# Side-chain replacements in a minibinder against a bacterial NIPSNAP domain-containing protein

Target, a bacterial NIPSNAP domain-containing protein: MDRMAKIISVHEYVLKSTVDEKSFHKAIQEAERRGLFQLPGLLGYHMLKGIKGSRRGCYVGIWVYVDRQAWERLWGSPEHPKEKNDYPENWRAWEEILSAFLTDDPDEIQFTAYEEWTGGLTD

Starting binder: MTAKERRKSELKREMAEAIQSGDDEAFDQVLLASRAADNPEAYERLRAARSSEEIRQIYREWAEARGMDPEAQLAILRRSQ

This is the structural model for those sequences.
């Protein structure tokens, strides 16, 4: 079966000074328990803590999608992104959780989406 | 600070408290209040609902409009009946 280029989204999180790491981990566990990360085409995710560089001590969510089409179906194209009202409701619930723990509004989170570079398609 | 800003700050605090205590009912109420505060016109129907069946039907319609599985969305957003 031919493999499509994956889309990888990087979301950067900065916790409020009044929020400790343990409570943020619990918030992630609650999101998982409620199934908030069950999205069509999302293959998996990783919650990471920066250990070196300018993001040391910050948190990052890595979100891996099966292909560009699945990613665009959820979020719109890079040229025509969906508005918040068109997001999946489980993602909006995740954003409500995040807003309780982050310094910035979830819409202002630093994020970048990358398309996997697979090179030749036949090799 | 405006009354709208004060309400949003209270909801964020209540969300953190609900998660820390594991209070699912509080979580659901805070989530609904946050949705209503952000989009009152879009949520007016939900506020007017008089039964859990009406609420479930509204959520099904929203999920379908977004191309999501309605039953999966209902399981995420409702804890008590």
């Amino acid at each position: 079966m031919d493999r499509m280029a994956k889309i990888i989204s990087v979301h950067e999180y900065v916790l409020k000074s009044t929020v400790d790491e343990k409570s943020f981990h619990k918030a992630i566990q609650e999101a998982e328990r409620r199934g908030l990360f069950q999205l069509p085409g999302l293959l998996g995710y990783h919650m990471l803590k920066g250990i070196k560089g300018s993001r040391r001590g910050c948190y990052v969510g890595i979100w891996v999608y099966v292909d560009r089409q699945a990613w665009e179906r959820l979020w719109g194209s890079p040229e025509h992104p969906k508005e918040k009202n068109d997001y999946p409701e489980n993602w909006r619930a995740w954003e409500e959780i995040l807003s309780a723990f982050l310094t910035d509004d979830p819409d202002e989170i630093q994020f970048t989406a990358y398309e996997e570079w697979t090179g030749g398609l036949t090799d | 600070m405006t009354a709208k800003e004060r309400r949003k700050s209270e909801l964020k605090r209540e969300m953190a408290e609900a998660i820390q205590s594991g209070d699912d009912e509080a979580f659901d109420q805070v989530l609904l209040a946050s949705r209503a505060a952000d989009n009152p016109e879009a949520y007016e129907r939900l506020r007017a609902a008089r039964s859990s069946e009406e609420i479930r039907q509204i959520y099904r319609e929203w999920a379908e409009a977004r191309g999501m599985d309605p039953e999966a969305q209902l399981a995420i957003l409702r804890r008590s009946q």

All structures and outcomes below were predicted by computation, and none has been tested experimentally.

## The binder's contacts with target Arg34 and Glu96

The first mutant combined I76S and R79D, and its modelled interaction was weaker than that of the starting design. Binder Ile76 had rested against target Leu36 and Asn90, while binder Arg79 lay along target Arg34. The mutant could not be placed reliably, so its contacts are unknown, but two shorter side chains probably covered less of this surface.

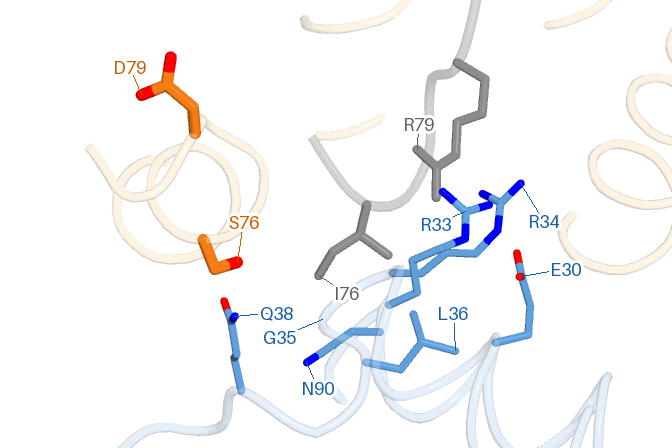
I76S and R79D laid onto the earlier pose near target Arg34, Leu36 and Asn90, with old side chains gray, new ones orange and target residues blue. These views use one predicted model apiece and draw its polar contacts as dashes; a bond that most other predictions lack is treated as absent in the text.

The calculation disfavored D24P, D38N and Y43R, made together. Binder Asp24 had formed salt bridges with target Arg33 and Arg34, which proline cannot do. Binder Asp38 had sat near the like charge of target Glu96, and binder Tyr43 had no consistent partner. With no dependable pose for the mutant, the lost bridges are only a plausible cause.

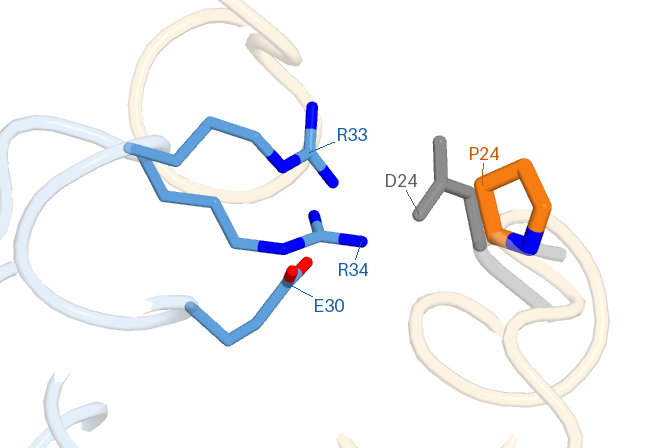
D24P beside target Glu30, Arg33 and Arg34.

With L31N and S34K in helix 2, the modelled interaction weakened. Binder Leu31 had covered target Ala93 and Glu96, and binder Ser34 had hydrogen-bonded to that glutamate. Lysine might have paired with the acid, but no clear binding mode emerged. Losing leucine's nonpolar surface may have outweighed any attraction.

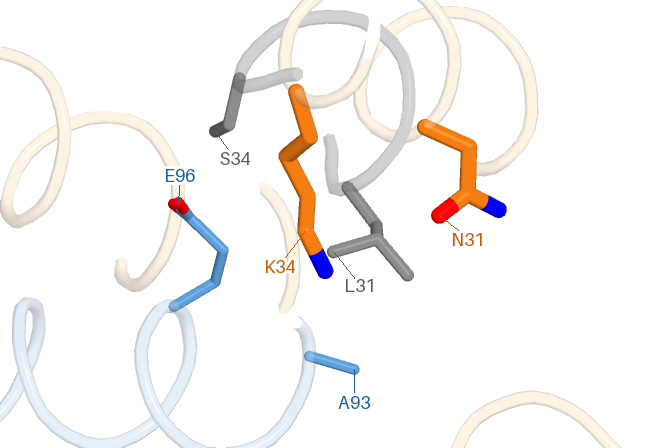
L31N and S34K superimposed on the earlier pose, with target Ala93 and Glu96.

The pair S34V and R35E was disfavored, leaving the starting design as the running best. Valine cannot supply serine's hydrogen bond to target Glu96. Binder Arg35 had lain against target Arg92 and Glu96, so reversing its charge may have traded one repulsion for another. The mutant's placement was too uncertain to tell.

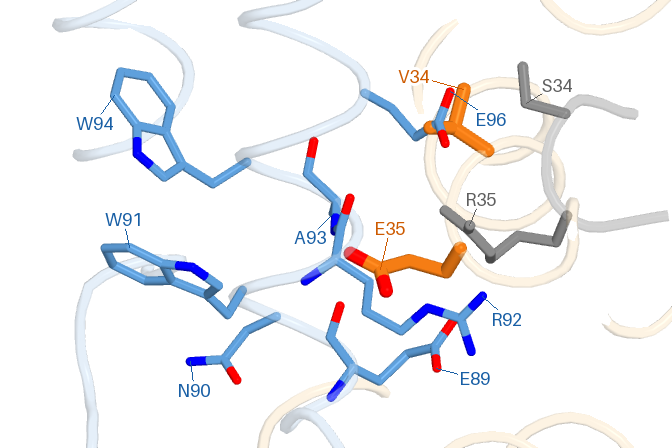
S34V and R35E laid onto the earlier pose near target Glu89, Arg92 and Glu96.

## The surface around target Glu89 and Ala93

M68R, in the loop before helix 5, made the modelled interaction much stronger. Methionine had touched target Pro40 and Pro88. Arginine instead formed a salt bridge with target Glu89 and a hydrogen bond to the backbone of Asn85, apparently outweighing its closeness to the target's positive Arg92. As the only replacement, it accounted for the gain, and this mutant became the running best.

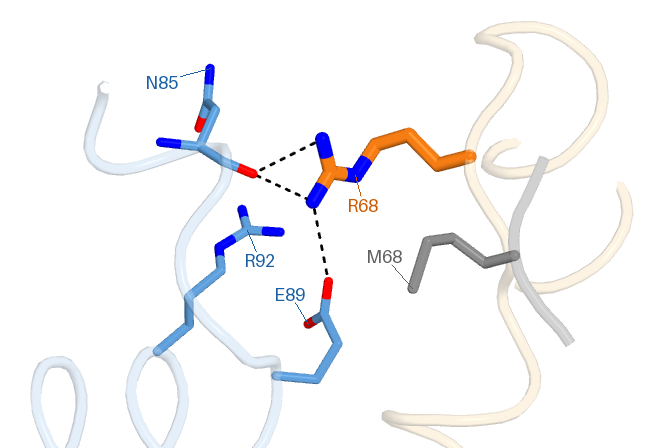
M68R with target Asn85, Glu89 and Arg92, the old binder laid onto the new pose.

Adding K12R, A72P and Q73Y was favored by the calculation, and all three were carried forward. Binder Arg12 stayed against target Ser99 and Ala100 but lacked lysine's salt bridge to Asp104. Binder Pro72 and Tyr73 both kept contact with target Glu89, and the tyrosine also reached Ala93. That extra packing may have helped, but binder Arg68 lost its salt bridge, and the contacts do not clearly explain the gain.

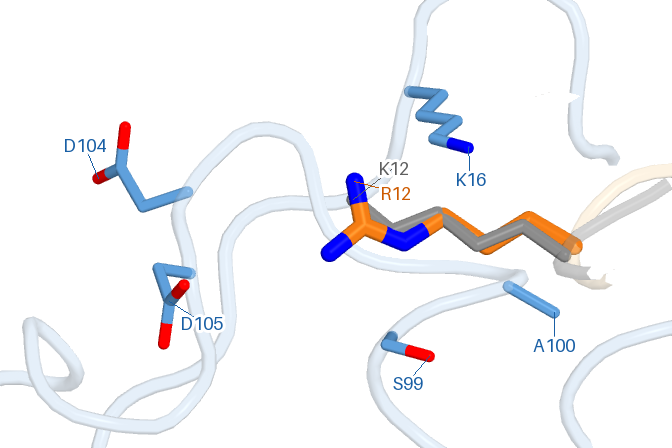
K12R near target Ser99, Ala100 and Asp104.

L31N with Q81Y weakened the modelled interaction sharply. Binder Asn31 only grazed target Ala93 and Glu96, where leucine had packed, and binder position 81 had no lasting contact before or after. Both mutants containing L31N had now lost ground, suggesting a need for a nonpolar side chain there.

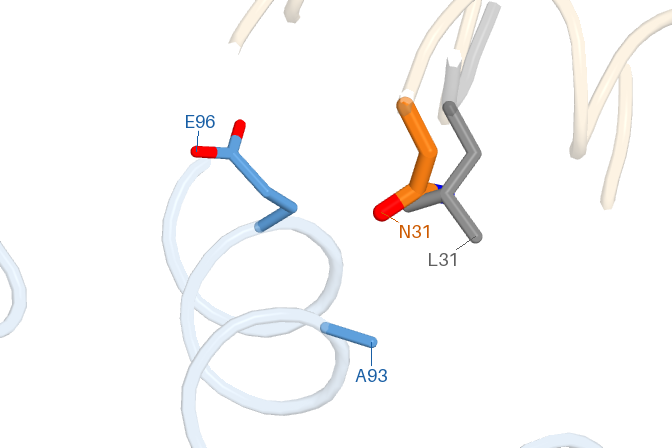
L31N opposite target Ala93 and Glu96.

## Binder helix 1 and its neighbors

A mutant carrying I19Y, D24W and L77D was strongly disfavored. Binder Ile19 had nestled among target Lys26, Ala27, Ile97 and Phe101, a site perhaps too tight for tyrosine. Tryptophan removed the charge that had paired with target Arg33 and Arg34, while binder Leu77 had merely brushed the latter. No reliable pose was found, and the three effects could not be separated.

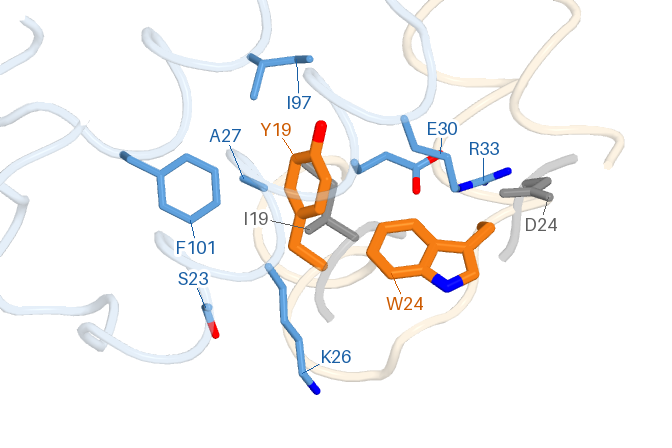
I19Y and D24W among target Lys26, Glu30, Arg33, Ile97 and Phe101.

R12K, Q20A and S80G left the modelled interaction essentially unchanged and were not kept. Lysine met target Ser99 and Ala100 as arginine had. Binder residue 20 hydrogen-bonded to target Lys26 through its backbone, so alanine served too. Binder Gly80 exchanged serine's contact with target Arg34 for a backbone hydrogen bond to Arg33.

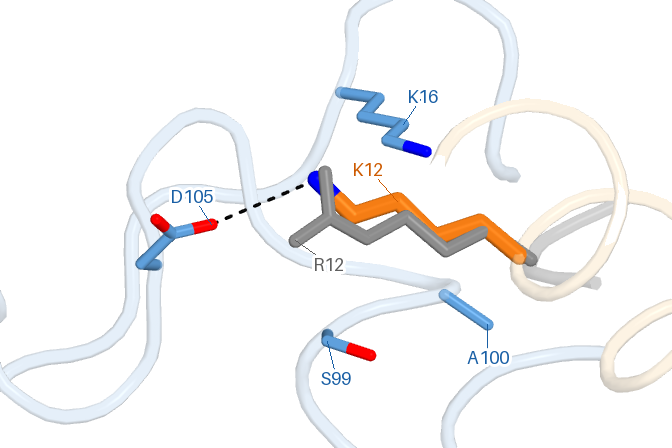
R12K beside target Ser99 and Ala100.

The modelled interaction became weaker with R12V and Q20E. Binder Glu20 gained a salt bridge to target Lys26 and a hydrogen bond to Ser23, whereas binder Val12 reached target Ala100 but no longer Ser99. A long or positive side chain at position 12 may have mattered more than the added polar contacts.

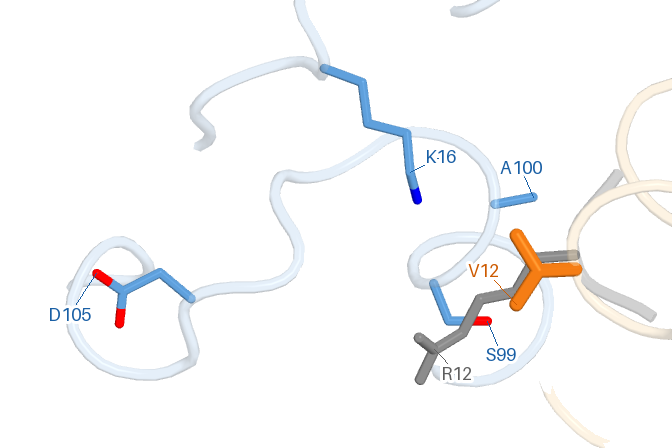
R12V near target Lys16, Ser99, Ala100 and Asp105.

## The target's acidic patch and the surface near Ile97

Combining S34H with R68I was heavily disfavored by the calculation. Histidine lay against target Glu96 as serine had, while binder Ile68 found no stable partner. Because binder Arg68 lacked its salt bridge in the running best, the contacts alone do not explain so large a loss.

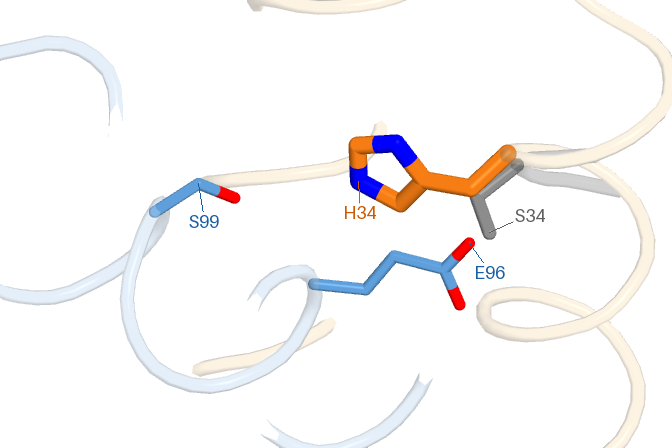
S34H with target Glu96 and Ser99.

Y73Q together with S80G strengthened the modelled interaction greatly, giving a new running best. The restored binder Gln73 hardly met target Glu89, where tyrosine had covered both Glu89 and Ala93, and binder Gly80 made a backbone hydrogen bond to target Arg33. Meanwhile, binder Arg68 regained its salt bridge to target Glu89, and binder Arg35 formed one with target Glu96. Since S80G had appeared in a neutral mutant, removing the ring, and perhaps freeing Glu89, is the likelier cause, although neither replacement was tested alone.

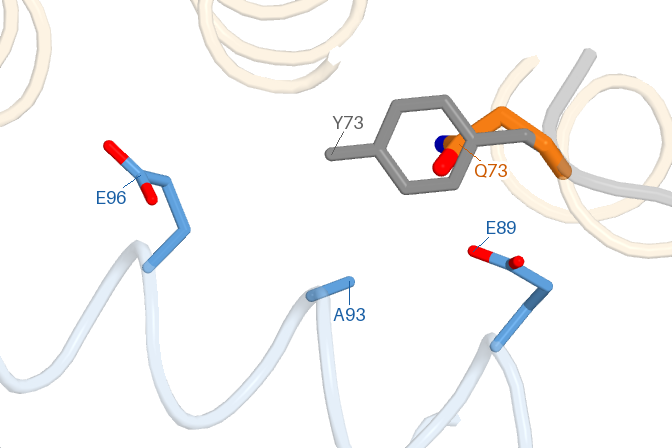
Y73Q facing target Glu89, Ala93 and Glu96.

A16Y and F27D produced a far weaker modelled interaction. Binder Phe27 had lain against target Glu30, Arg34 and Ile97, and binder Ala16 had just reached target Ala100 and Phe101. The mutant had no trustworthy pose. Aspartate probably sacrificed nonpolar packing and brought a like charge near Glu30, though crowding by tyrosine could also have contributed.

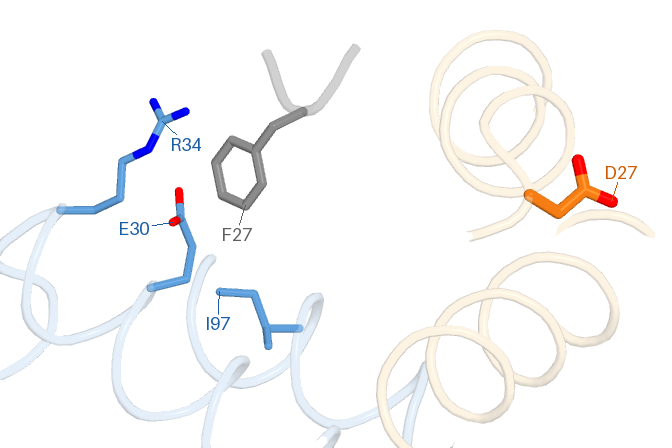
F27D overlaid on the earlier pose, with target Glu30, Arg34 and Ile97.

The calculation strongly disfavored L11F paired with R68I. Binder Phe11 made fuller contact with target Glu96 than leucine had, but binder Ile68 lost both the bridge to target Glu89 and the hydrogen bond to Asn85. The bridge from binder Arg35 also disappeared. Two large losses involving R68I, alongside the gain from M68R, pointed to the value of arginine in this loop.

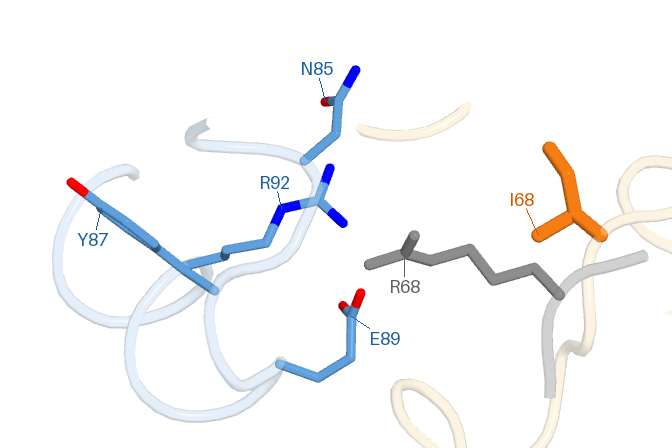
R68I near target Asn85, Tyr87, Glu89 and Arg92.

## The rim and center of the interface

When R35E was combined with R79L, the modelled interaction weakened. Binder Glu35 bridged to target Arg92, but gave up the bridge to Glu96 and approached the like charge of Glu89. Binder Arg79 had hydrogen-bonded to target Asn90 and the backbone of Arg34, whereas leucine only skimmed Arg33 and Arg34. The new charge pair apparently did not repay these losses.

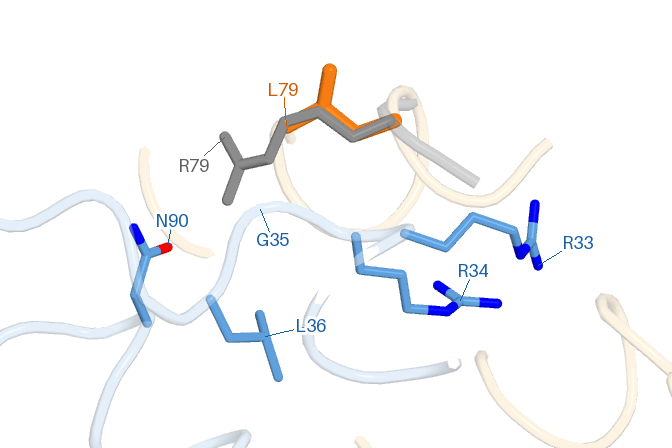
R79L beside target Arg33, Arg34, Gly35 and Asn90.

R66D, in helix 4, made no appreciable difference to the modelled interaction and was not adopted. Binder Arg66 had reached the target backbone in the starting design, but had no persistent contact in the running best. Aspartate had none either, which probably explains why the charge reversal was tolerated.

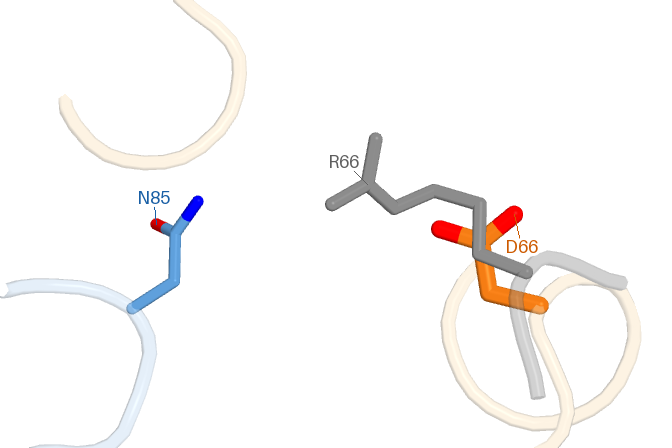
R66D with target Asn85.

Together, Q20A, F27L and Q73Y left the modelled interaction much weaker. Binder Ala20 retained the backbone hydrogen bond to target Lys26, but binder Leu27 fell short of target Ile97, and binder Leu31 lost its packing. Binder Tyr73 again covered target Glu89 and Ala93. Q20A had been tolerated in an earlier mutant, so suspicion fell on the other two replacements.

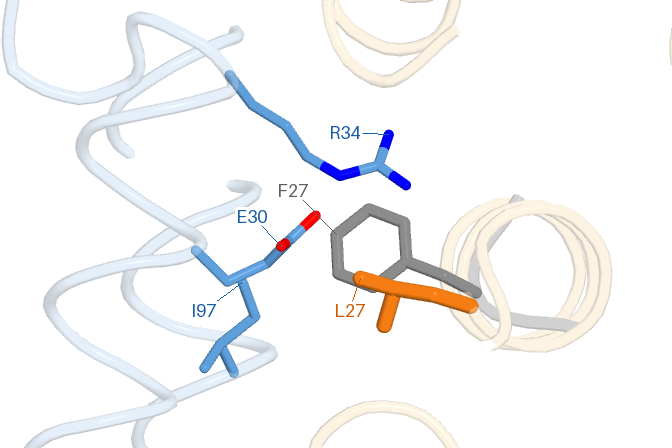
F27L against target Glu30, Arg34 and Ile97.

## The whole interface

The best design overall carried K12R, M68R, A72P and S80G, and its modelled interaction was far stronger than that of the starting binder.

Its sequence: MTAKERRKSELRREMAEAIQSGDDEAFDQVLLASRAADNPEAYERLRAARSSEEIRQIYREWAEARGRDPEPQLAILRRGQ

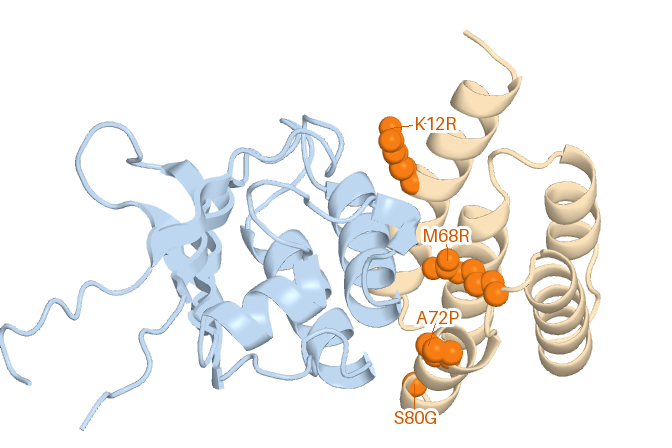
The final complex, with the target pale blue, the binder pale orange and side chains that differ from the start as orange spheres.

For this target, the predictions favor a nonpolar center in which binder Met15, Ile19, Phe27 and Leu31 cover target Ala93, Ile97, Ala100 and Phe101, with binder Ile76 against target Leu36. Complementary charges surround it. The best supported is binder Arg68, facing target Glu89 and the Asn85 backbone. The preferred pose also pairs binder Asp24 and Asp28 with the target's Arg33 and Arg34 patch, and binder Arg35 with target Glu96. Elsewhere on the binder, it suits lysine or arginine at position 12, a hydrogen-bonding arginine at 79, and glutamine at 73 together with glycine at 80, while position 66 tolerates either charge.

The predictions argue against shrinking binder Phe27, making Leu31 polar, putting isoleucine at 68, removing the acid at 24, reversing the charge at 35, or shortening residues 76 and 79. Tyrosine at 19 or 73 is also suspect. These cautions come from mutants with several replacements, so each is less certain than the preference for Arg68.